FliD is the protein that caps the bacterial flagellar filament. The target here is a FliD sequence from Bacillota, possibly just one domain, and the binder is a nanobody of 122 residues.

Target sequence: MDNIKTKAGNSNSTNNTFSFGRKLNRIEDQIDRFEDRLTQIEDRYWRQFTAMEKAIQQSNSQMSYLMQQFSM

Starting nanobody: QVQLQESGGGSVQPGGSLTLSCAASGYGFTIFFSGWFRQAPGKENEGVAAILAGSGATTYADSVKGRFTISRDNAKDTVYLRMNSLKPEDTAIYYCASKVFLPSTGGLYTYWGQGTQVTVSS

Folding the sequences together gives this model.
Amino acid sequence: MDNIKTKAGNSNSTNNTFSFGRKLNRIEDQIDRFEDRLTQIEDRYWRQFTAMEKAIQQSNSQMSYLMQQFSM
Amino acid sequence: QVQLQESGGGSVQPGGSLTLSCAASGYGFTIFFSGWFRQAPGKENEGVAAILAGSGATTYADSVKGRFTISRDNAKDTVYLRMNSLKPEDTAIYYCASKVFLPSTGGLYTYWGQGTQVTVSS
């Protein structure tokens, strides 16, 4: 996300630069939204798998439970 | 796509040691957890060890606790199985598996390696 935005973001007041700046901002916003969505999906999976450790601690068959998660 | 490649198998005498490696390669992926499985001739696939990539928590089959150690190098996307005090009963084809998130699809998938032979010979 941050790697796409440059530090050369000082505005330029010419019409060409202004129009180009708006197009660049829209592309950056789209990229940011996609990256945010992917981050949210990945974070949900991390929470699910962190909760898996707690479930394993409550199980008599810790290895069997964890191995089943490879099939999901 | 992600590919898993095992290495480090071979033949050793009882009491010997081997370290297996499972390297993941591909574009844009995140491994959430990984494990080692083994299949001896005439037997069903058995889970051996697993490691969660986030917390680093590990679990082991009872038959290998204290002898085997699973570990992970996040920078290399590589999972290891250090096997000490090997017994003839450890003879098997060892497979690695990883649960992988692919940003390109937003999906979660299981990938398997092709296996590496470990033989603990008389």

The site is a largely helical stretch of the target from Glu35 to Met72, with acidic residues set among aromatic and aliphatic ones. Numbering is sequential along each chain and follows no antibody scheme. All structures and binding changes described here are computational predictions, not experimental observations. Each mutant carries replacements in the nanobody and is compared with the template, the best design up to that point.

## Mutant 1: positions 35, 52 and 97

The replacements are Gly35 to Asn in CDR1, Leu52 to Ile in CDR2 and Ala97 to Ser in CDR3. Gly35 grazes the target's Phe70 and Ala97 rests against it, while Leu52 meets the target's Met52 and Glu53.

The mutant is predicted to perform worse than the template. It cannot be placed reliably on the target, so its contacts are unknown. Added polarity near the Phe70 ring may be costly, but the three effects cannot be separated.

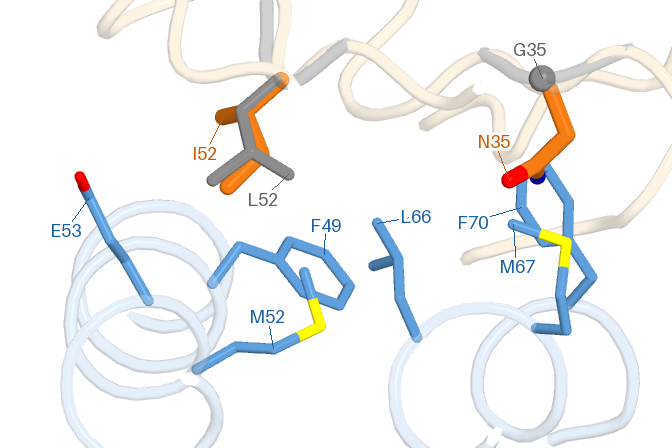
Leu52 to Ile and Gly35 to Asn, overlaid on the template's pose near target Met52, Glu53 and Phe70, with old side chains gray, new ones orange and target residues blue. Dashes in these pictures mark polar contacts in a single prediction; the text counts only contacts that most of the models share.

## Mutant 2: positions 32, 33 and 52

Here Phe32 to Ile and Phe33 to Trp, both in CDR1, accompany Leu52 to Tyr. On the target, Phe32 touches Glu42, Tyr45, Trp46 and Phe49; Phe33 touches Phe49, Met52, Leu66, Gln69 and Phe70; and Leu52 touches Met52 and Glu53.

In the model, these replacements disfavor binding. No dependable pose emerges. Reshaping several closely fitted side chains may spoil the match between the surfaces.

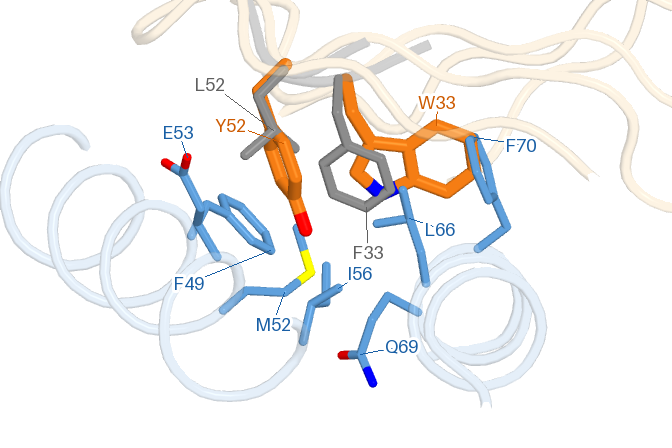
Phe33 to Trp and Leu52 to Tyr, overlaid on the template's pose near target Phe49, Met52, Glu53 and Phe70.

## Mutant 3: position 97

Ala97 to Thr alters a small side chain lying against the target's Phe70.

Predicted binding moves downward, and the binding geometry is uncertain. Threonine adds a branch and a hydroxyl group. Since serine also appeared in a lower-ranked mutant, this position may prefer a small, nonpolar residue.

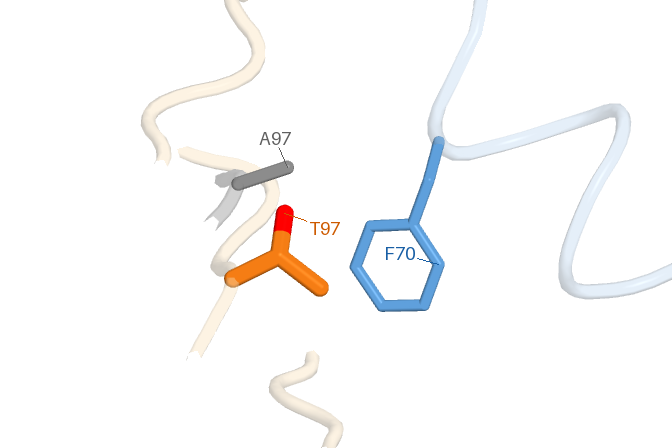
Ala97 to Thr beside target Phe70.

## Mutant 4: position 53

Ala53 to Trp puts a large ring in CDR2, where alanine only brushes the target's Trp46.

This form is expected to perform on a par with the template, which is retained. Without a reliable pose, there is no evidence that the two tryptophans meet, and the contacts cannot explain the result.

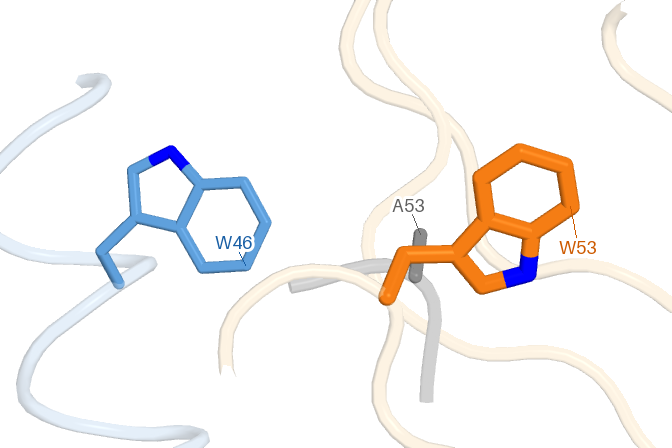
Ala53 to Trp beside target Trp46.

## Mutant 5: position 108

Leu108 to Pro changes a CDR3 residue that leans against the target's Tyr45 and Phe49.

The replacement has a roughly neutral influence on computed binding and is not carried forward. Its placement is unresolved. Proline may preserve enough nonpolar surface, or the leucine contact may contribute little.

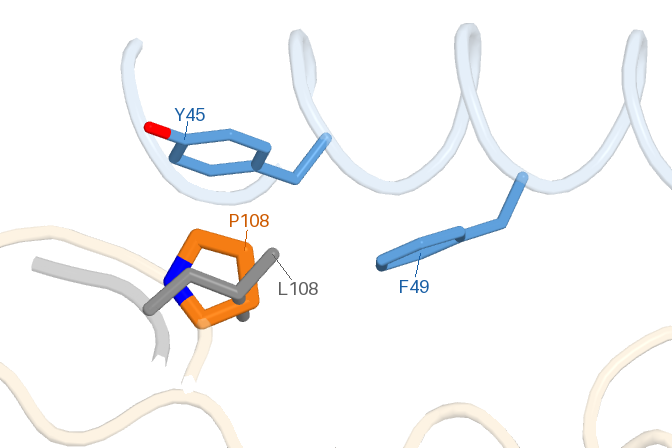
Leu108 to Pro beside target Tyr45 and Phe49.

## Mutant 6: positions 32, 53 and 110

This mutant combines Phe32 to Ile, Ala53 to Pro and Thr110 to Ser. Phe32 lies among the target's Glu42, Tyr45, Trp46 and Phe49, and Ala53 skims Trp46. Thr110, in CDR3, touches the target's Phe70 and hydrogen-bonds to its backbone.

The predicted direction of binding is downward, with no trustworthy pose. Losing an aromatic ring, constraining CDR2 with proline or removing threonine's methyl group could each contribute.

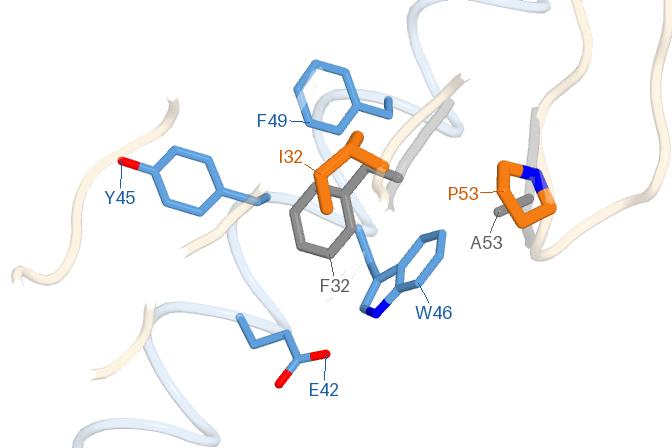
Phe32 to Ile and Ala53 to Pro, overlaid on the template's pose near target Glu42, Tyr45, Trp46 and Phe49.

## Mutant 7: position 101

Phe101 to Lys exchanges a CDR3 ring for a positive charge. The ring contacts the target's Ile41, Glu42 and Tyr45.

The lysine form is predicted to fare worse than the template, and its position on the target is unclear. Although lysine could in principle pair with Glu42, a broad nonpolar face against Ile41 and Tyr45 probably matters more here.

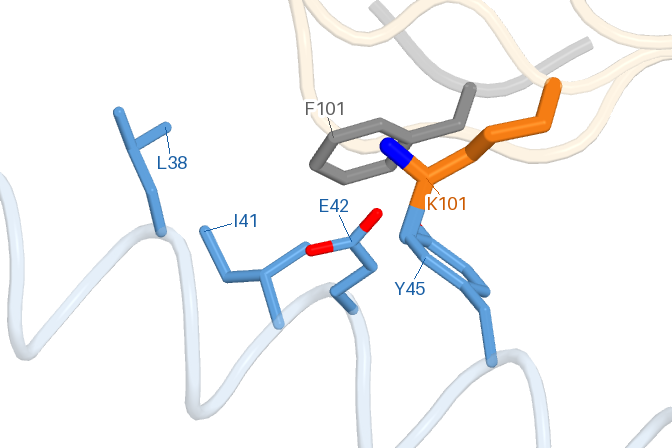
Phe101 to Lys beside target Leu38, Ile41, Glu42 and Tyr45.

## Mutant 8: position 34

Ser34 to Asp introduces a negative charge in CDR1, where serine makes only glancing contact with the target's Phe70.

The modelled influence on binding is about neutral, so the template stays. The complex is poorly defined, and no contact accounts for this tolerance.

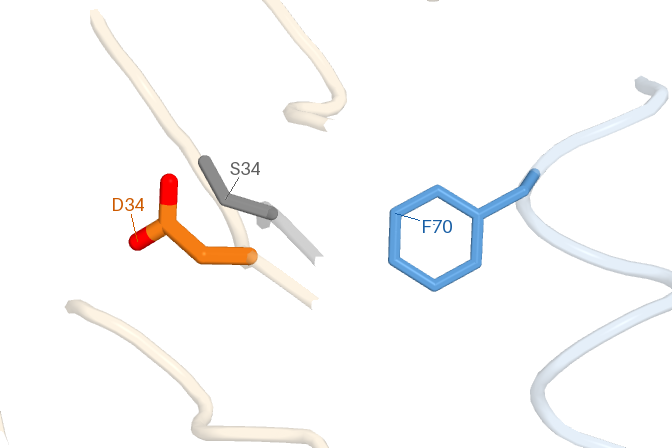
Ser34 to Asp beside target Phe70.

## Mutant 9: position 99

Lys99 to Leu removes a CDR3 amino group that hydrogen-bonds to the backbone of the target's Gln69 and Met72.

Computed binding declines. No reliable structure is available, but leucine's side chain cannot donate hydrogen bonds. The likely cost is the loss of a polar anchor at the end of the target helix.

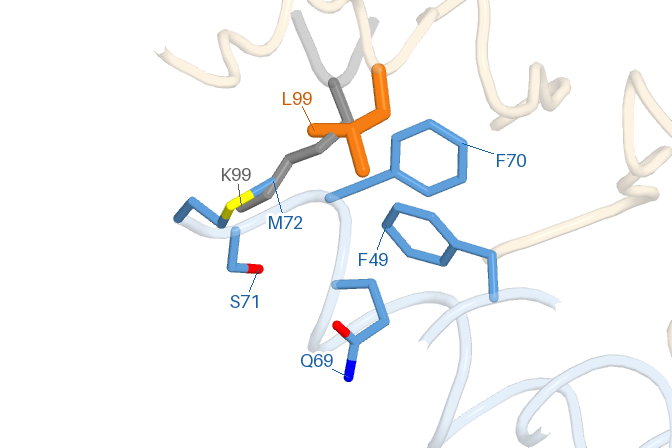
Lys99 to Leu beside target Phe49, Gln69, Phe70 and Met72.

## Mutant 10: position 103

Pro103 to Arg places a long, basic side chain in CDR3, where proline scarcely reaches the target's Leu38.

This form is predicted to perform far better than the template and becomes the new template. Arg103 makes salt bridges with the target's Glu35 and Glu42 and lies against Leu38. Arginine probably suits this spot because its hydrocarbon stem can cover the leucine while its charged tip spans glutamates two helical turns apart.

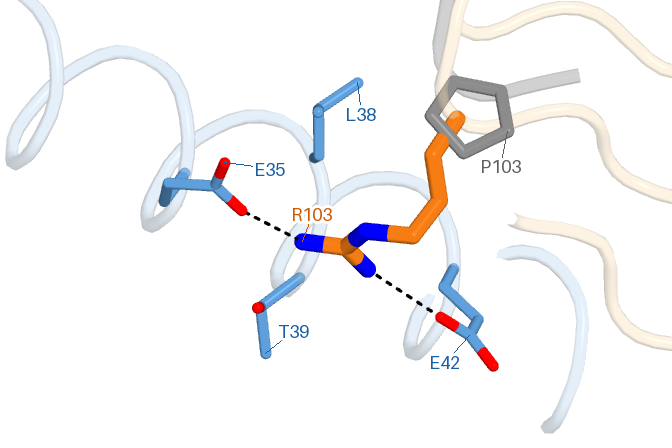
Pro103 to Arg beside target Glu35, Leu38, Thr39 and Glu42.

## Mutant 11: position 110

Thr110 to Asp is made on the Arg103 template. The threonine touches the target's Phe70 and hydrogen-bonds to its backbone.

The replacement is predicted to disfavor binding. Asp110 still touches Phe70, but its hydrogen bonds go to the backbone and side chain of the target's Ser71. The nanobody's Trp112 also gains contact with the target's Met72. These additions apparently fail to offset the lost bond to Phe70, or the cost of a charge beside its ring.

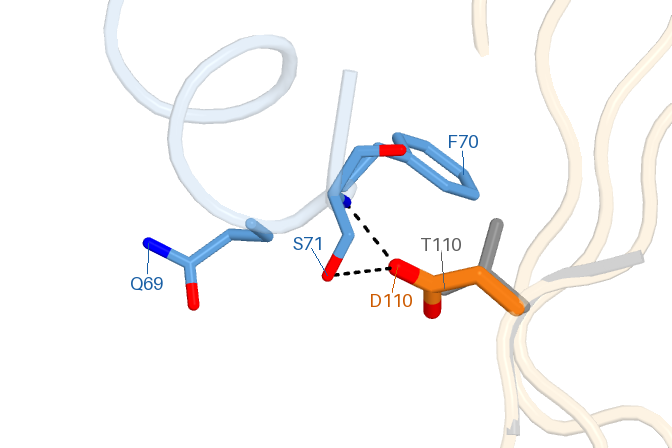
Thr110 to Asp beside target Gln69, Phe70 and Ser71.

## Mutant 12: position 33

Phe33 to Leu substitutes an aliphatic side chain for a ring that, in this template, touches the target's Phe49, Met52, Gln69 and Phe70.

Predicted binding shifts downward. Leu33 keeps Phe49 and Phe70 and reaches the target's Leu66, but loses Met52 and Gln69. Elsewhere, the nanobody's Ala57 settles against the target's Glu53. Leucine probably fills this hydrophobic space less completely than phenylalanine.

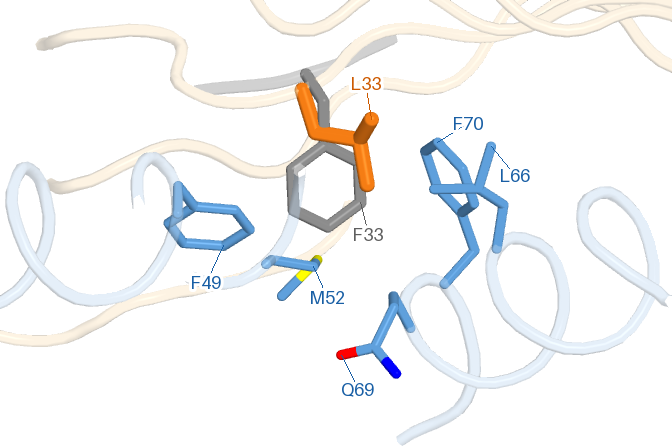
Phe33 to Leu beside target Phe49, Met52, Leu66, Gln69 and Phe70.

## Mutant 13: positions 32, 54 and 57

Phe32 to Tyr is combined with Gly54 to Arg and Ala57 to Arg in CDR2. Phe32 contacts the target's Glu42, Tyr45, Trp46 and Phe49. Gly54 lightly touches the target's Trp46, as Ala57 does its Glu53.

The mutant is expected to outperform the template, and all three replacements are carried forward. Tyr32 keeps the aromatic contacts and hydrogen-bonds to the backbone of Glu42. Arg54 lies against Trp46, while Arg57 forms a salt bridge with Glu53 and touches the target's Gln57. The nanobody's Lys99 also gains contact with Phe49. Added polar pairing with the aromatic core preserved is a plausible explanation, though no single replacement can be credited.

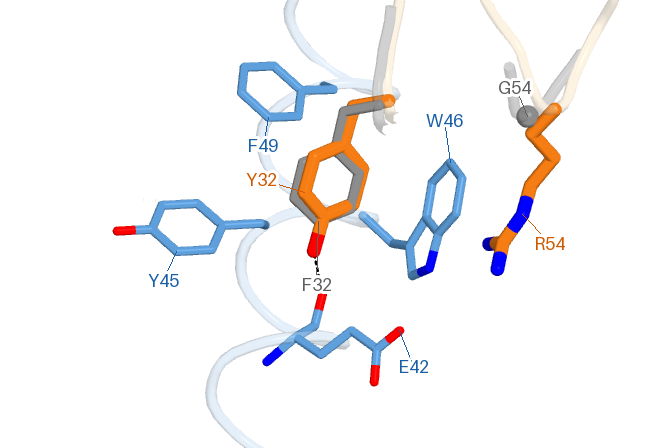
Phe32 to Tyr and Gly54 to Arg beside target Glu42, Tyr45, Trp46 and Phe49.

## Mutant 14: position 33

Phe33 to Trp is now made alone, on the updated template. The phenylalanine sits among the target's Phe49, Met52, Leu66, Gln69 and Phe70.

In the model, the replacement strongly disfavors binding, and no credible pose is found. Tryptophan may be too bulky. Together with the leucine result, this suggests a space closely matched to phenylalanine.

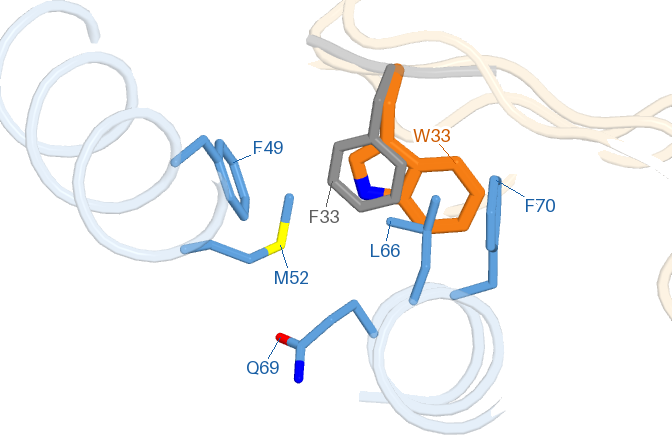
Phe33 to Trp, overlaid on the template's pose near target Phe49, Met52, Leu66, Gln69 and Phe70.

## Mutant 15: positions 32, 33 and 57

The replacements are Tyr32 to Ile, Phe33 to Leu and Arg57 to Val. On the target, Tyr32 bonds to the Glu42 backbone and touches Tyr45, Trp46 and Phe49. Phe33 contacts Phe49, Met52, Leu66, Gln69 and Phe70, and Arg57 pairs with Glu53 and touches Gln57.

Predicted binding falls sharply. Ile32 retains only Trp46 and Phe49, Leu33 loses Met52 and Gln69, and Val57 touches Glu53 without a salt bridge. The nanobody's Thr59 also loses the target's Gln62 and Met63. New contacts from its Lys99 and Phe101, to the target's Gln69 and Leu38 respectively, seem insufficient to compensate. Leu33 was unfavorable alone, but its share here is unknown.

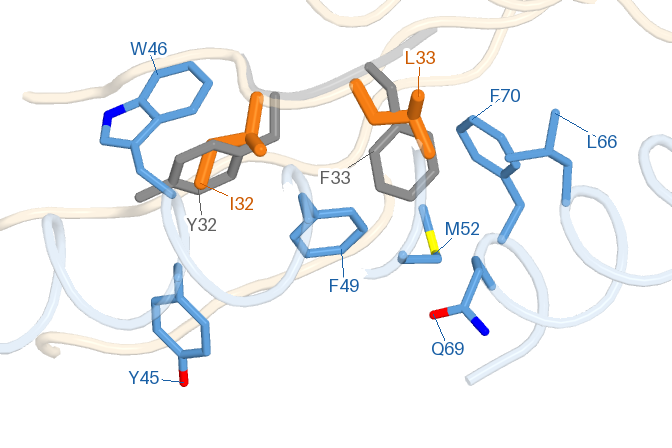
Phe33 to Leu and Tyr32 to Ile beside target Tyr45, Trp46, Phe49, Met52 and Phe70.

## Mutant 16: positions 32, 101 and 108

Tyr32 to Trp, Phe101 to Gly and Leu108 to Tyr alter residues that all touch the target's Tyr45. Tyr32 also meets the target's Glu42, Trp46 and Phe49; Phe101 meets Ile41 and Glu42; and Leu108 meets Phe49.

This form is predicted to perform far worse than the template and cannot be positioned with confidence. Glycine may leave a gap while the larger rings crowd their neighbors, but these effects are not isolated.

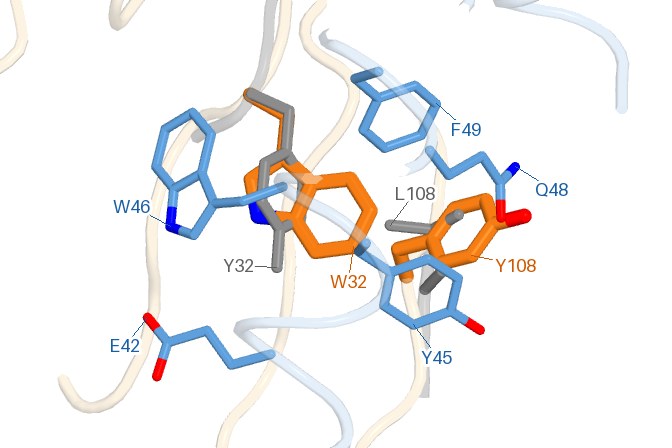
Tyr32 to Trp and Leu108 to Tyr, overlaid on the template's pose near target Glu42, Tyr45, Trp46 and Phe49.

## The resulting design

The best design is mutant 13, carrying Phe32 to Tyr, Gly54 to Arg, Ala57 to Arg and Pro103 to Arg. It is predicted to bind far better than the starting nanobody, with moderate confidence in the modelled interface.

Final sequence: QVQLQESGGGSVQPGGSLTLSCAASGYGFTIYFSGWFRQAPGKENEGVAAILARSGRTTYADSVKGRFTISRDNAKDTVYLRMNSLKPEDTAIYYCASKVFLRSTGGLYTYWGQGTQVTVSS

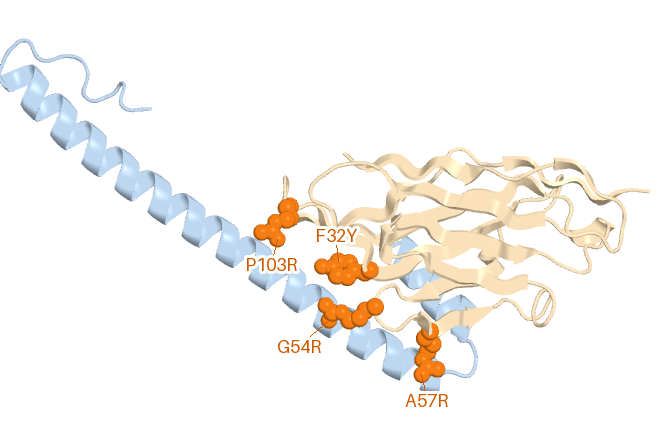
The whole final complex, with the target pale blue, the nanobody pale orange and side chains that differ from the start as orange spheres.

The predictions favor a binder that covers the target's hydrophobic surface with well-fitted rings and meets its glutamates with arginines. Nanobody positions 33 and 101 favor phenylalanine, facing the target's Phe49 and Phe70 in the first case and Ile41 and Tyr45 in the second. Arg103 gives the clearest gain, pairing with the target's Glu35 and Glu42 and, in the final model, hydrogen-bonding to its Thr39. The nanobody's Tyr32, Arg54 and Arg57 are supported as a group.

Near the target's C-terminus, the models favor keeping the nanobody's Ala97 small and nonpolar and retaining Lys99 and Thr110 as hydrogen-bond partners for the target backbone. They argue against shrinking or enlarging Phe33, placing a charge at 101 or 110, and trading aromatic or polar anchors for short aliphatic side chains.